# A nanobody against a GIY-YIG nuclease

The starting design was a 112-residue nanobody that had no well-defined position on its target, a GIY-YIG nuclease from Xanthomonadales (possibly a single domain of it). All structures and outcomes here were computed by a model, and none was measured in an experiment.

Target sequence: MERQPCVYLLASARNGTIYVGVTSDLVTRIWQHREHVAGGFSARHDVTRLVWYEQHDAMESAIQREKRIKKWNREWKLRLIDSSNPSWRDLWPEIIGAVPTANVHGSPPSRG

Starting nanobody: EVQLVESGGGLVQAGGSLRLSCVASGITLGESRIAWYRQPPGNERDWVATIYQDMTFYADSVKGRFTVSRDNAKNTLYLQMNSLEPEDTATYYCWDRGRKIWGQGTLVTVSS

A model of the two together, with the target as the first chain:
């Protein structure tokens, strides 16, 4: 089975609380957040809307990216979301295959 | 070499039931992200349901009526459709997101 490392941002609402995470399996991890089985910050604050993600070829590069984004102030995190997902729509349907335009927001270097 | 083949479609009265099958060859369905889609006449393909590992996800229009399941021994995905409505009339496809492979489809016609 093919899985790709991802860095992702969850939000509680538009302009709400933001959570930064990294995973080797985006669908399983976002499902865990949405079901509140992951615990931690996202469960205590009901932060479950997937608003941004980025695929990586290696887990090490995803971890380094996640560590950098975690150190950003809020304005930089908001800018990251706004540039690719200005409506802050939930990207969950995209990653479970419920919309045909998968991966439009998966990699910032991807320019069409 | 890799194929998905749907079957089980047919004509059924509103309120009736059908079970669709999607048989895979050349791949193992086990931990793959597999989805059912449907294409109503004259319309685009719409997502119906996804199975990933032990997780299942459904479009709102089919929740409570449709159930997706997998038989790993037969390498087969099923879609049990109950309480069928004329709006469920469509060609039904299975989709392997990882390999970007569609089946050829099976037609379901629900008459009132």
């Amino acid at each position: 089975m093919e899985r790709q490392p991802c860095v992702y941002l969850l939000a509680s609402a538009r302009n709400g609380t933001i959570y930064v995470g990294v995973t080797s399996d985006l669908v399983t991890r976002i499902w865990q957040h949405r079901e509140h089985v992951a615990g931690g910050f996202s469960a205590r604050h009901d932060v479950t809307r997937l608003v941004w993600y980025e695929q990586h070829d290696a887990m090490e590069s995803a971890i380094q990216r996640e560590k950098r984004i975690k150190k950003w102030n809020r304005e930089w995190k908001l800018r990251l979301i706004d540039s690719s997902n200005p409506s802050w729509r939930d990207l969950w349907p995209e990653i479970i295959g419920a919309v045909p335009t998968a991966n439009v927001h998966g990699s910032p270097p991807s320019r069409g | 070499e890799v194929q998905l083949v749907e079957s089980g479609g047919g004509l059924v009265q509103a309120g009736g039931s059908l079970r669709l099958s999607c048989v895979a060859s050349g791949i193992t369905l086990g931990e793959s992200r597999i989805a059912w889609y449907r294409q109503p006449p004259g319309n685009e393909r719409d997502w119906v349901a996804t199975i990933y590992q032990d997780m299942t996800f459904y479009a709102d229009s089919v929740k409570g009526r449709f159930t997706v399941s997998r038989d790993n021994a037969k390498n087969t995905l099923y879609l049990q459709m109950n309480s069928l409505e004329p709006e469920d009339t469509a060609t039904y496809y299975c989709w392997d997101r990882g390999r970007k492979i569609w089946g050829q489809g099976t037609l379901v016609t629900v008459s009132s």

Residues are numbered sequentially along each chain, not by an antibody scheme. Every swap was made in the binder, and each variant was compared with its parent, the best design up to that point.

## Positions across the three CDR loops

The first variant combined S32Y in CDR1 with Y52Q in CDR2, adding an aromatic ring to one loop and removing one from the other. With the parent unplaced, neither old residue had known target partners. Predicted affinity was lower. The variant could not be placed reliably either, so no contacts explained the loss.

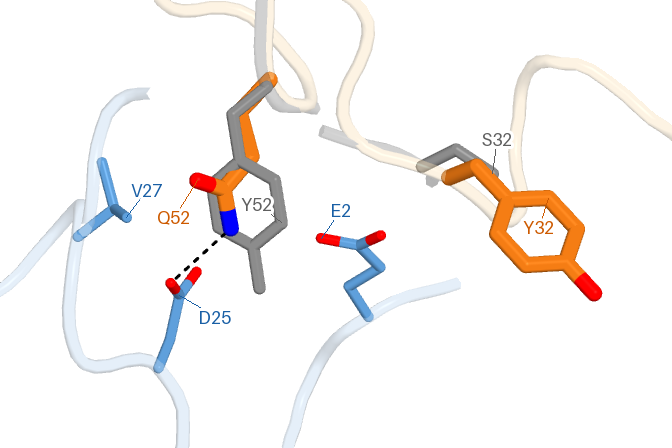
Y52Q and S32Y near target Glu2, Asp25 and Val27, with the old binder laid onto the new pose, old side chains gray, new ones orange and target residues blue. The close-ups each come from a single predicted structure, whose polar contacts are dashed; the text follows the consensus of the predictions, so the two can differ.

Y52S and Q53K shrank a CDR2 aromatic to a small polar residue and put a positive charge beside it. The pair was expected to hurt, and the binder's position remained uncertain.

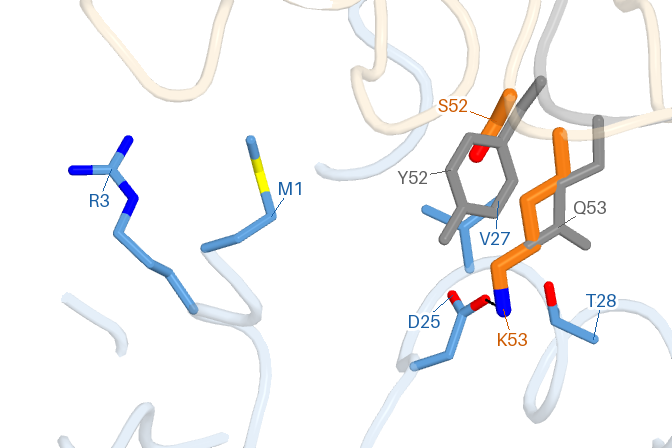
Y52S and Q53K with target Arg3, Asp25, Val27 and Thr28.

Y52F removed only the tyrosine hydroxyl, while G98A added a methyl group to a flexible CDR3 position. By the model, this variant was less likely to bind, and it offered no dependable interface to interpret.

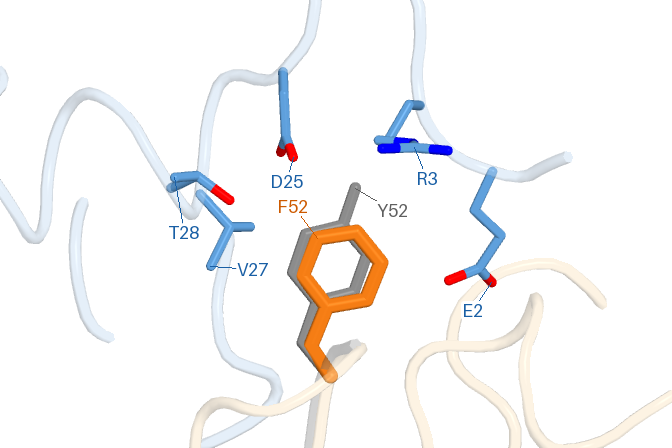
Y52F near target Glu2, Asp25 and Val27, with the old binder laid onto the new pose.

F57R exchanged a hydrophobic CDR2 ring for a charged side chain, and G98T put a branched residue in CDR3. Together they were predicted to destabilize the complex. Again no clear binding mode emerged.

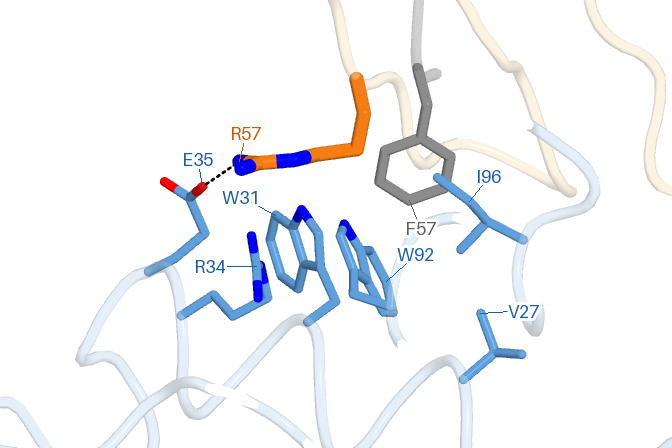
F57R with target Val27, Trp31, Trp92 and Ile96.

R33E reversed a charge in CDR1, and Q53E added another acid in CDR2. Predicted affinity fell. Without a trustworthy placement, the loss could not be traced to any particular repulsion.

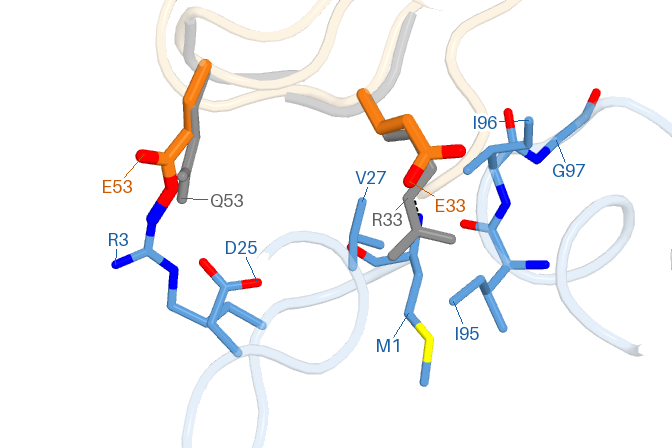
R33E and Q53E near target Arg3, Asp25, Ile95 and Ile96, with the old binder laid onto the new pose.

E31I and S32V made two adjacent polar CDR1 residues hydrophobic. Predicted affinity was essentially unchanged, and the parent was retained. Both new side chains merely grazed target Glu2, probably burying too little surface to matter.

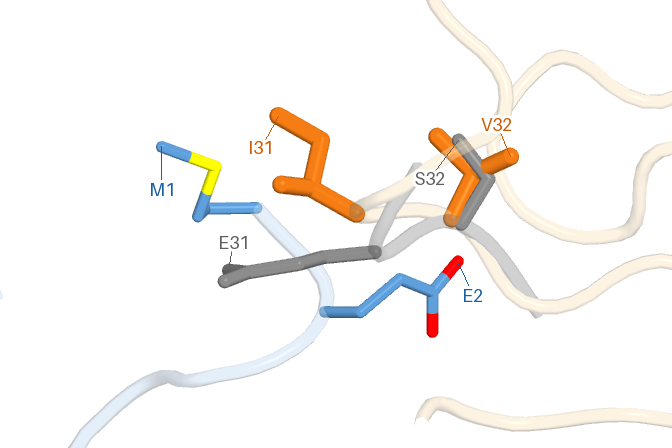
E31I and S32V near target Met1 and Glu2, with the old binder laid onto the new pose.

Within CDR2, Y52R traded a ring for a positive charge, and M55F replaced a flexible side chain with a ring. These swaps were expected to hurt. The model could not settle where the variant sat, leaving the cause open.

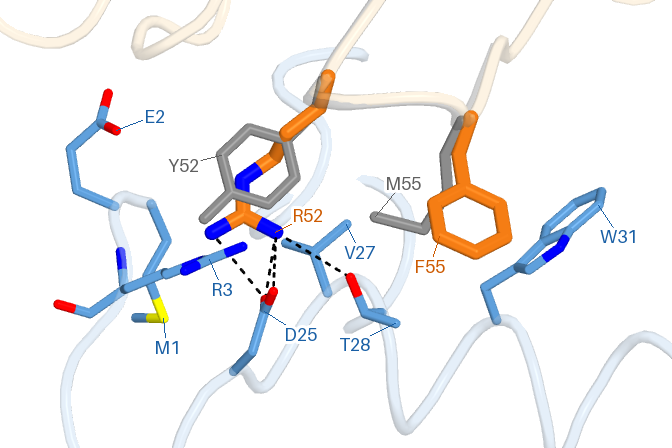
Y52R and M55F near target Asp25, Val27, Thr28 and Trp31, with the old binder laid onto the new pose.

E31L removed a CDR1 acid, and F57Y added a hydroxyl to a CDR2 ring. The model rated this variant less likely to bind and gave it no reliable position.

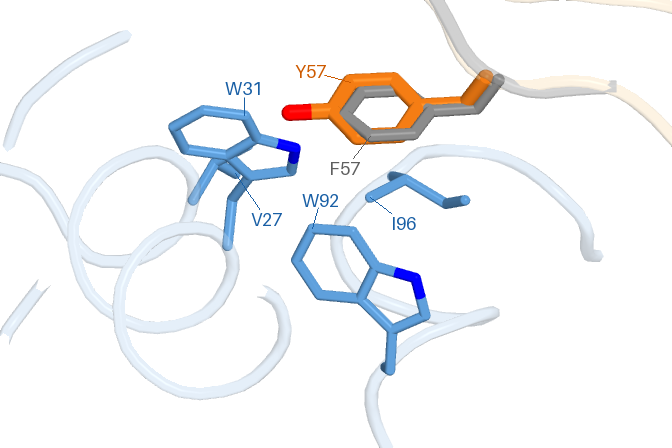
F57Y with target Val27, Trp31, Trp92 and Ile96.

S32R put a long, positive side chain in CDR1, while M55L put a branched hydrophobic one in CDR2. Neither old residue had assignable contacts. Predicted affinity was far higher, and this variant became the parent.

The binder now had a defined seat. Its Arg32 lay against target Glu2 and formed a salt bridge with it, while its Leu55 rested on target Thr28 and Trp31. Arginine can reach an acid that serine cannot, and leucine gives up less freedom than methionine on burial. Either could have helped anchor the binder, but the two swaps were not tested separately.

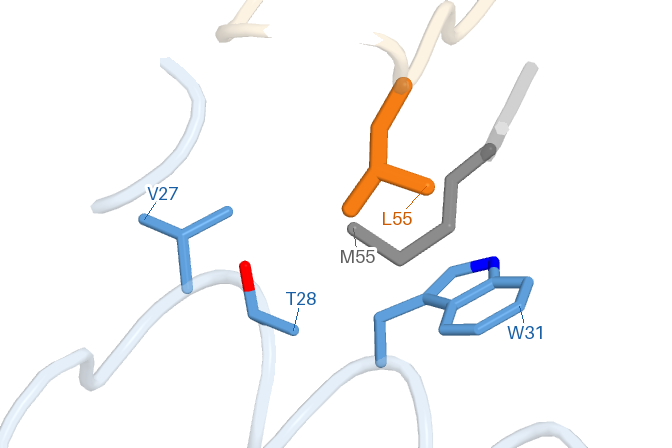
M55L with target Val27, Thr28 and Trp31.

## The target's N-terminus and helical patch

The next variant carried R33N and G98P. The parent's Arg33 formed a salt bridge with target Glu2, hydrogen-bonded to the backbone of target Glu2 and Ile95, and leaned on target Val27. The backbone of binder Gly98 also hydrogen-bonded to that glutamate. By the model, binding was about as likely as before, so the parent stayed.

Binder Asn33 only brushed target Met1, Ile95 and Ile96, while binder Pro98 sat against target Glu2. The binder's Arg32 lost its packing on Glu2, but its Asp96 was no longer close to that like charge. Relief of this repulsion may have offset the lost bonds, or Arg33 may have contributed less than its contacts suggested.

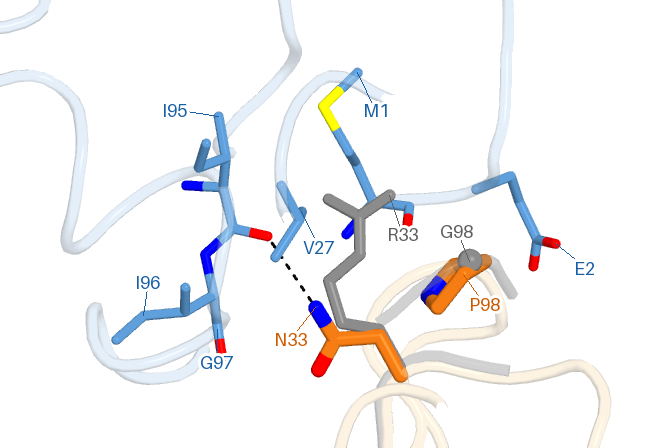
R33N and G98P with target Met1, Glu2, Ile95 and Ile96.

F57W enlarged a CDR2 ring, and W95T removed one from CDR3. Binder Phe57 had occupied a hydrophobic patch formed by the target's helical residues Val27, Trp31, Trp92 and Ile96, whereas binder Trp95 had scarcely reached target Thr101. The pair was predicted to destabilize the complex.

The new Trp57 kept all of that patch except Val27, and Thr95 found no steady partner. The binder shifted, rearranging its Arg33 contacts and taking its Tyr37 off target Pro100. The larger ring may have fitted poorly, although losing Trp95 could also have mattered.

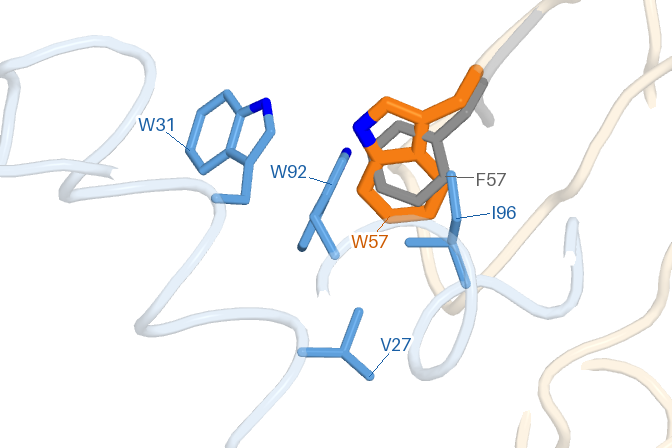
F57W with target Val27, Trp31, Trp92 and Ile96.

Y52T and F57N replaced two CDR2 aromatics with small polar residues. Binder Tyr52 had lain against target Asp25 and Val27 and hydrogen-bonded to the aspartate, while Phe57 had covered the hydrophobic patch. Predicted affinity dropped sharply. The binder no longer had a defined position, suggesting that one or both rings had held it in place.

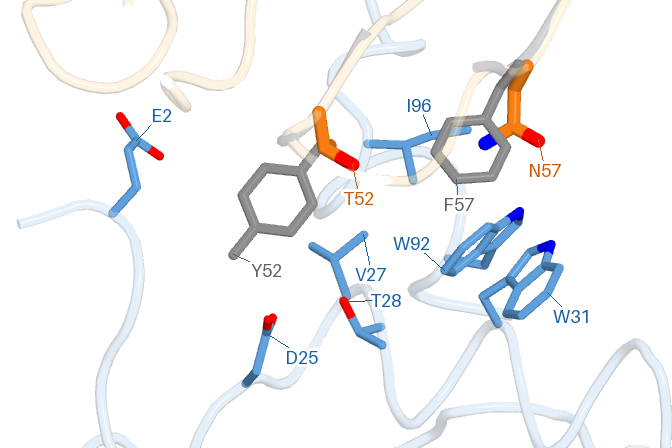
F57N and Y52T near target Asp25, Val27, Trp31, Trp92 and Ile96, with the variant laid onto the earlier design's pose.

L55I changed only the branching of the binder residue resting on target Thr28 and Trp31. This swap was expected to hurt. Ile55 touched the same partners, but binder Thr50 lost its packing against target Ile96. Branching nearer the backbone may have altered how CDR2 sat, so equal size and hydrophobicity did not guarantee an equal fit.

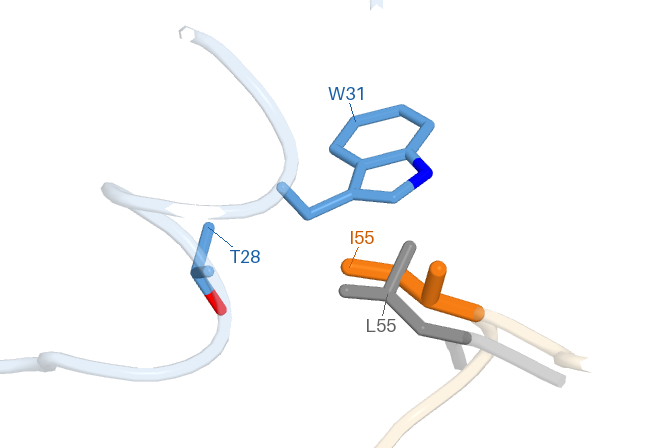
L55I with target Thr28 and Trp31.

## CDR1 and CDR3 beside target Ile95 and Ile96

R33Y and R97K exchanged two binder arginines. Arg33 had engaged target Glu2, Val27 and Ile95, and Arg97 had hydrogen-bonded to the backbone of target Glu94. The pair was predicted to stabilize the complex, and both swaps passed into the new parent.

Binder Tyr33 lay against target Glu2, Ile95 and Ile96 and hydrogen-bonded to the target backbone from Ile95 to Gly97. Binder Lys97 made only glancing contact with Ile95. As the pose shifted, binder Trp47 met target Gly97 and binder Gln53 hydrogen-bonded to target Thr28. Meanwhile the binder's Arg32 and Thr50 lost packing contacts, and its Tyr37 lost a hydrogen bond to the backbone of target Val99. Better coverage of the two isoleucines was a plausible reason for the gain, though the share due to R97K remained unknown.

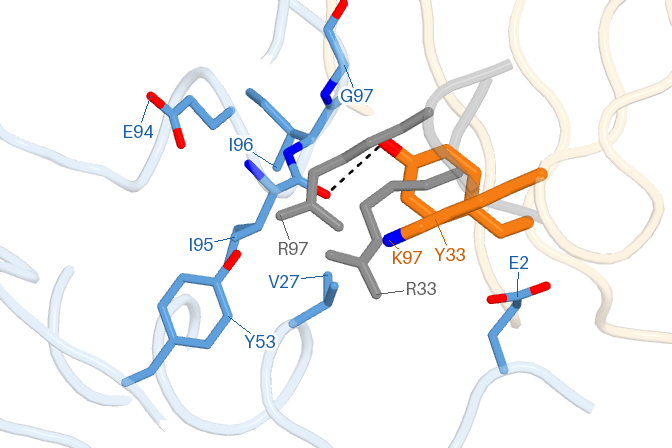
R33Y and R97K with target Glu2, Glu94, Ile95, Ile96 and Gly97.

Y33L then replaced that tyrosine, with its packing and its bonds to the target backbone, by a smaller aliphatic residue. Predicted affinity rose, and this variant became the parent.

Binder Leu33 nestled against target Glu2 and Ile96 without those hydrogen bonds. The pose shifted again: binder Tyr37 regained its bond to the backbone of target Val99, binder Lys97 settled onto target Ile95, and binder Trp95 took over from Trp47 against target Gly97. Position 33 thus appeared to need neither a charge nor side-chain hydrogen bonds, consistent with the tolerated asparagine variant. A compact hydrophobic residue probably let the surrounding interface fit better.

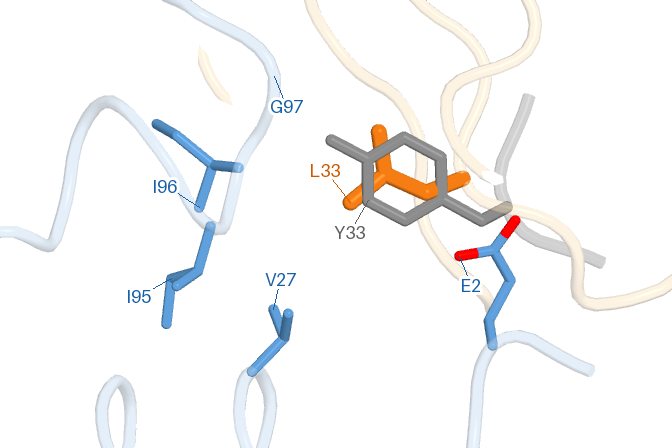
Y33L with target Glu2, Val27, Ile95, Ile96 and Gly97.

## CDR2 and its CDR1 neighbours

F57Y, now made alone, added a hydroxyl to the ring that touched target Val27, Trp31, Trp92 and Ile96. By the model, the variant was far less likely to bind.

Binder Tyr57 retained target Trp92 and Ile96 but lost Val27 and Trp31, and binder Trp95 came off target Gly97. New packing by the binder's Tyr37, Arg45 and Thr50 did not compensate. The hydroxyl was probably costly to bury or too bulky for the site. That reading agreed with the losses in variants carrying arginine, asparagine or tryptophan here, although each of those had a second swap.

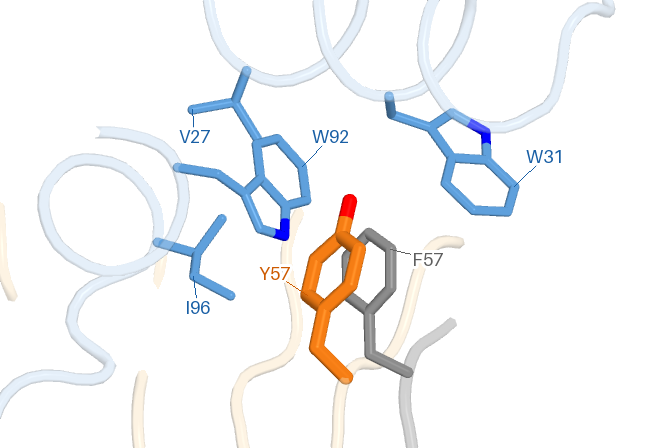
F57Y with target Val27, Trp31, Trp92 and Ile96.

A35K and Y52E introduced opposite charges into CDR1 and CDR2. Binder Ala35 had just reached target Gly97, while binder Tyr52 had packed against target Glu2, Asp25 and Val27 and hydrogen-bonded to Asp25. The swaps were predicted to destabilize the complex severely.

No reliable pose survived. Judging from the parent, the glutamate would have faced two target acids, and the lysine may have lacked room. Either could have dislodged the binder.

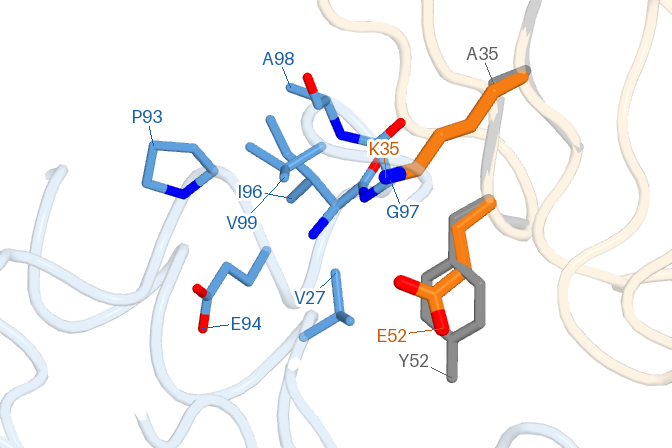
Y52E and A35K near target Val27, Ile96 and Gly97, with the variant laid onto the earlier design's pose.

R32Q neutralized the binder residue that formed a salt bridge with target Glu2, and Y52T shortened the one spanning target Glu2, Asp25 and Val27. Predicted affinity was lower than the parent's.

Binder Gln32 only skimmed target Glu2, and binder Thr52 hardly reached target Val27. In the shifted pose, binder Gln53 lost its hydrogen bond to target Asp25, and binder Asp54 came near that same acid. Lost attractions and added repulsion probably both contributed, though neither swap could be blamed alone.

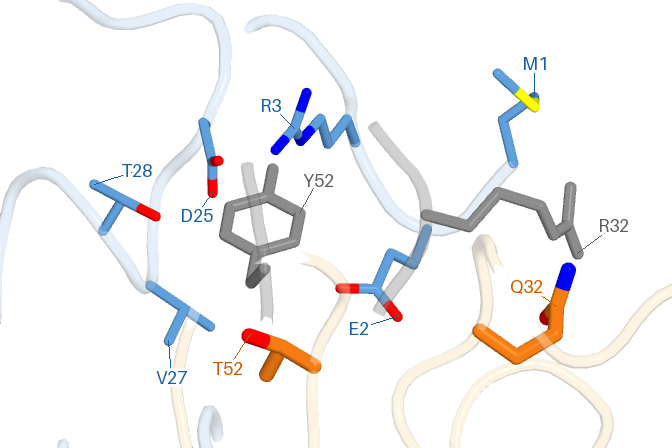
Y52T and R32Q with target Glu2, Asp25, Val27 and Thr28.

## The whole interface

The best design overall was the Y33L variant, which differed from the start by S32R, R33L, M55L and R97K. Its predicted affinity was far higher than the starting design's, and its interface was modelled with confidence.

Final nanobody: EVQLVESGGGLVQAGGSLRLSCVASGITLGERLIAWYRQPPGNERDWVATIYQDLTFYADSVKGRFTVSRDNAKNTLYLQMNSLEPEDTATYYCWDKGRKIWGQGTLVTVSS

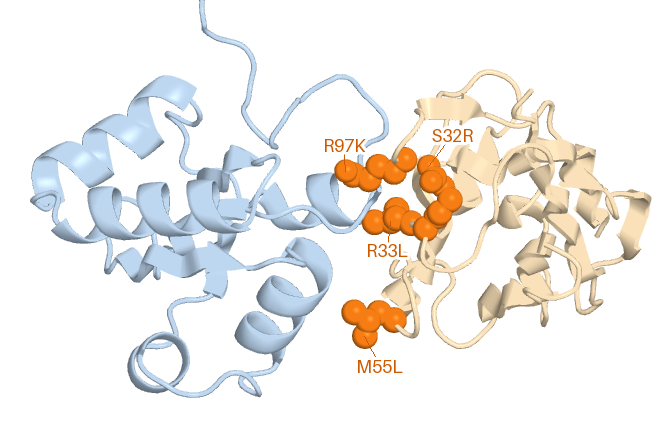
The whole final complex, with the target pale blue, the binder pale orange and the side chains that differ from the start as orange spheres.

The predictions favored a binder that covered the target's helical patch with closely fitting hydrophobic side chains. Single swaps gave the clearest evidence: phenylalanine over tyrosine at binder position 57, leucine over isoleucine at 55 against target Trp31, and leucine over tyrosine at 33 against target Glu2 and Ile96.

At the patch's acidic edge, they favored binder Arg32 paired with target Glu2, and binder Tyr52 and Gln53 hydrogen-bonded to target Asp25, although this evidence came from paired swaps. Along the target's Ile95 to Pro100 stretch, the binder's Tyr37 and Thr50 bonded to the backbone, while its Trp47, Trp95, Lys97 and Trp102 supplied packing. None of these was tested individually.

The changes to avoid, by these predictions, were a polar or larger side chain at binder position 57, loss of the tyrosine at 52, branching next to the backbone at 55 and, more tentatively, a long charged residue at 35 or further acids near target Glu2 and Asp25.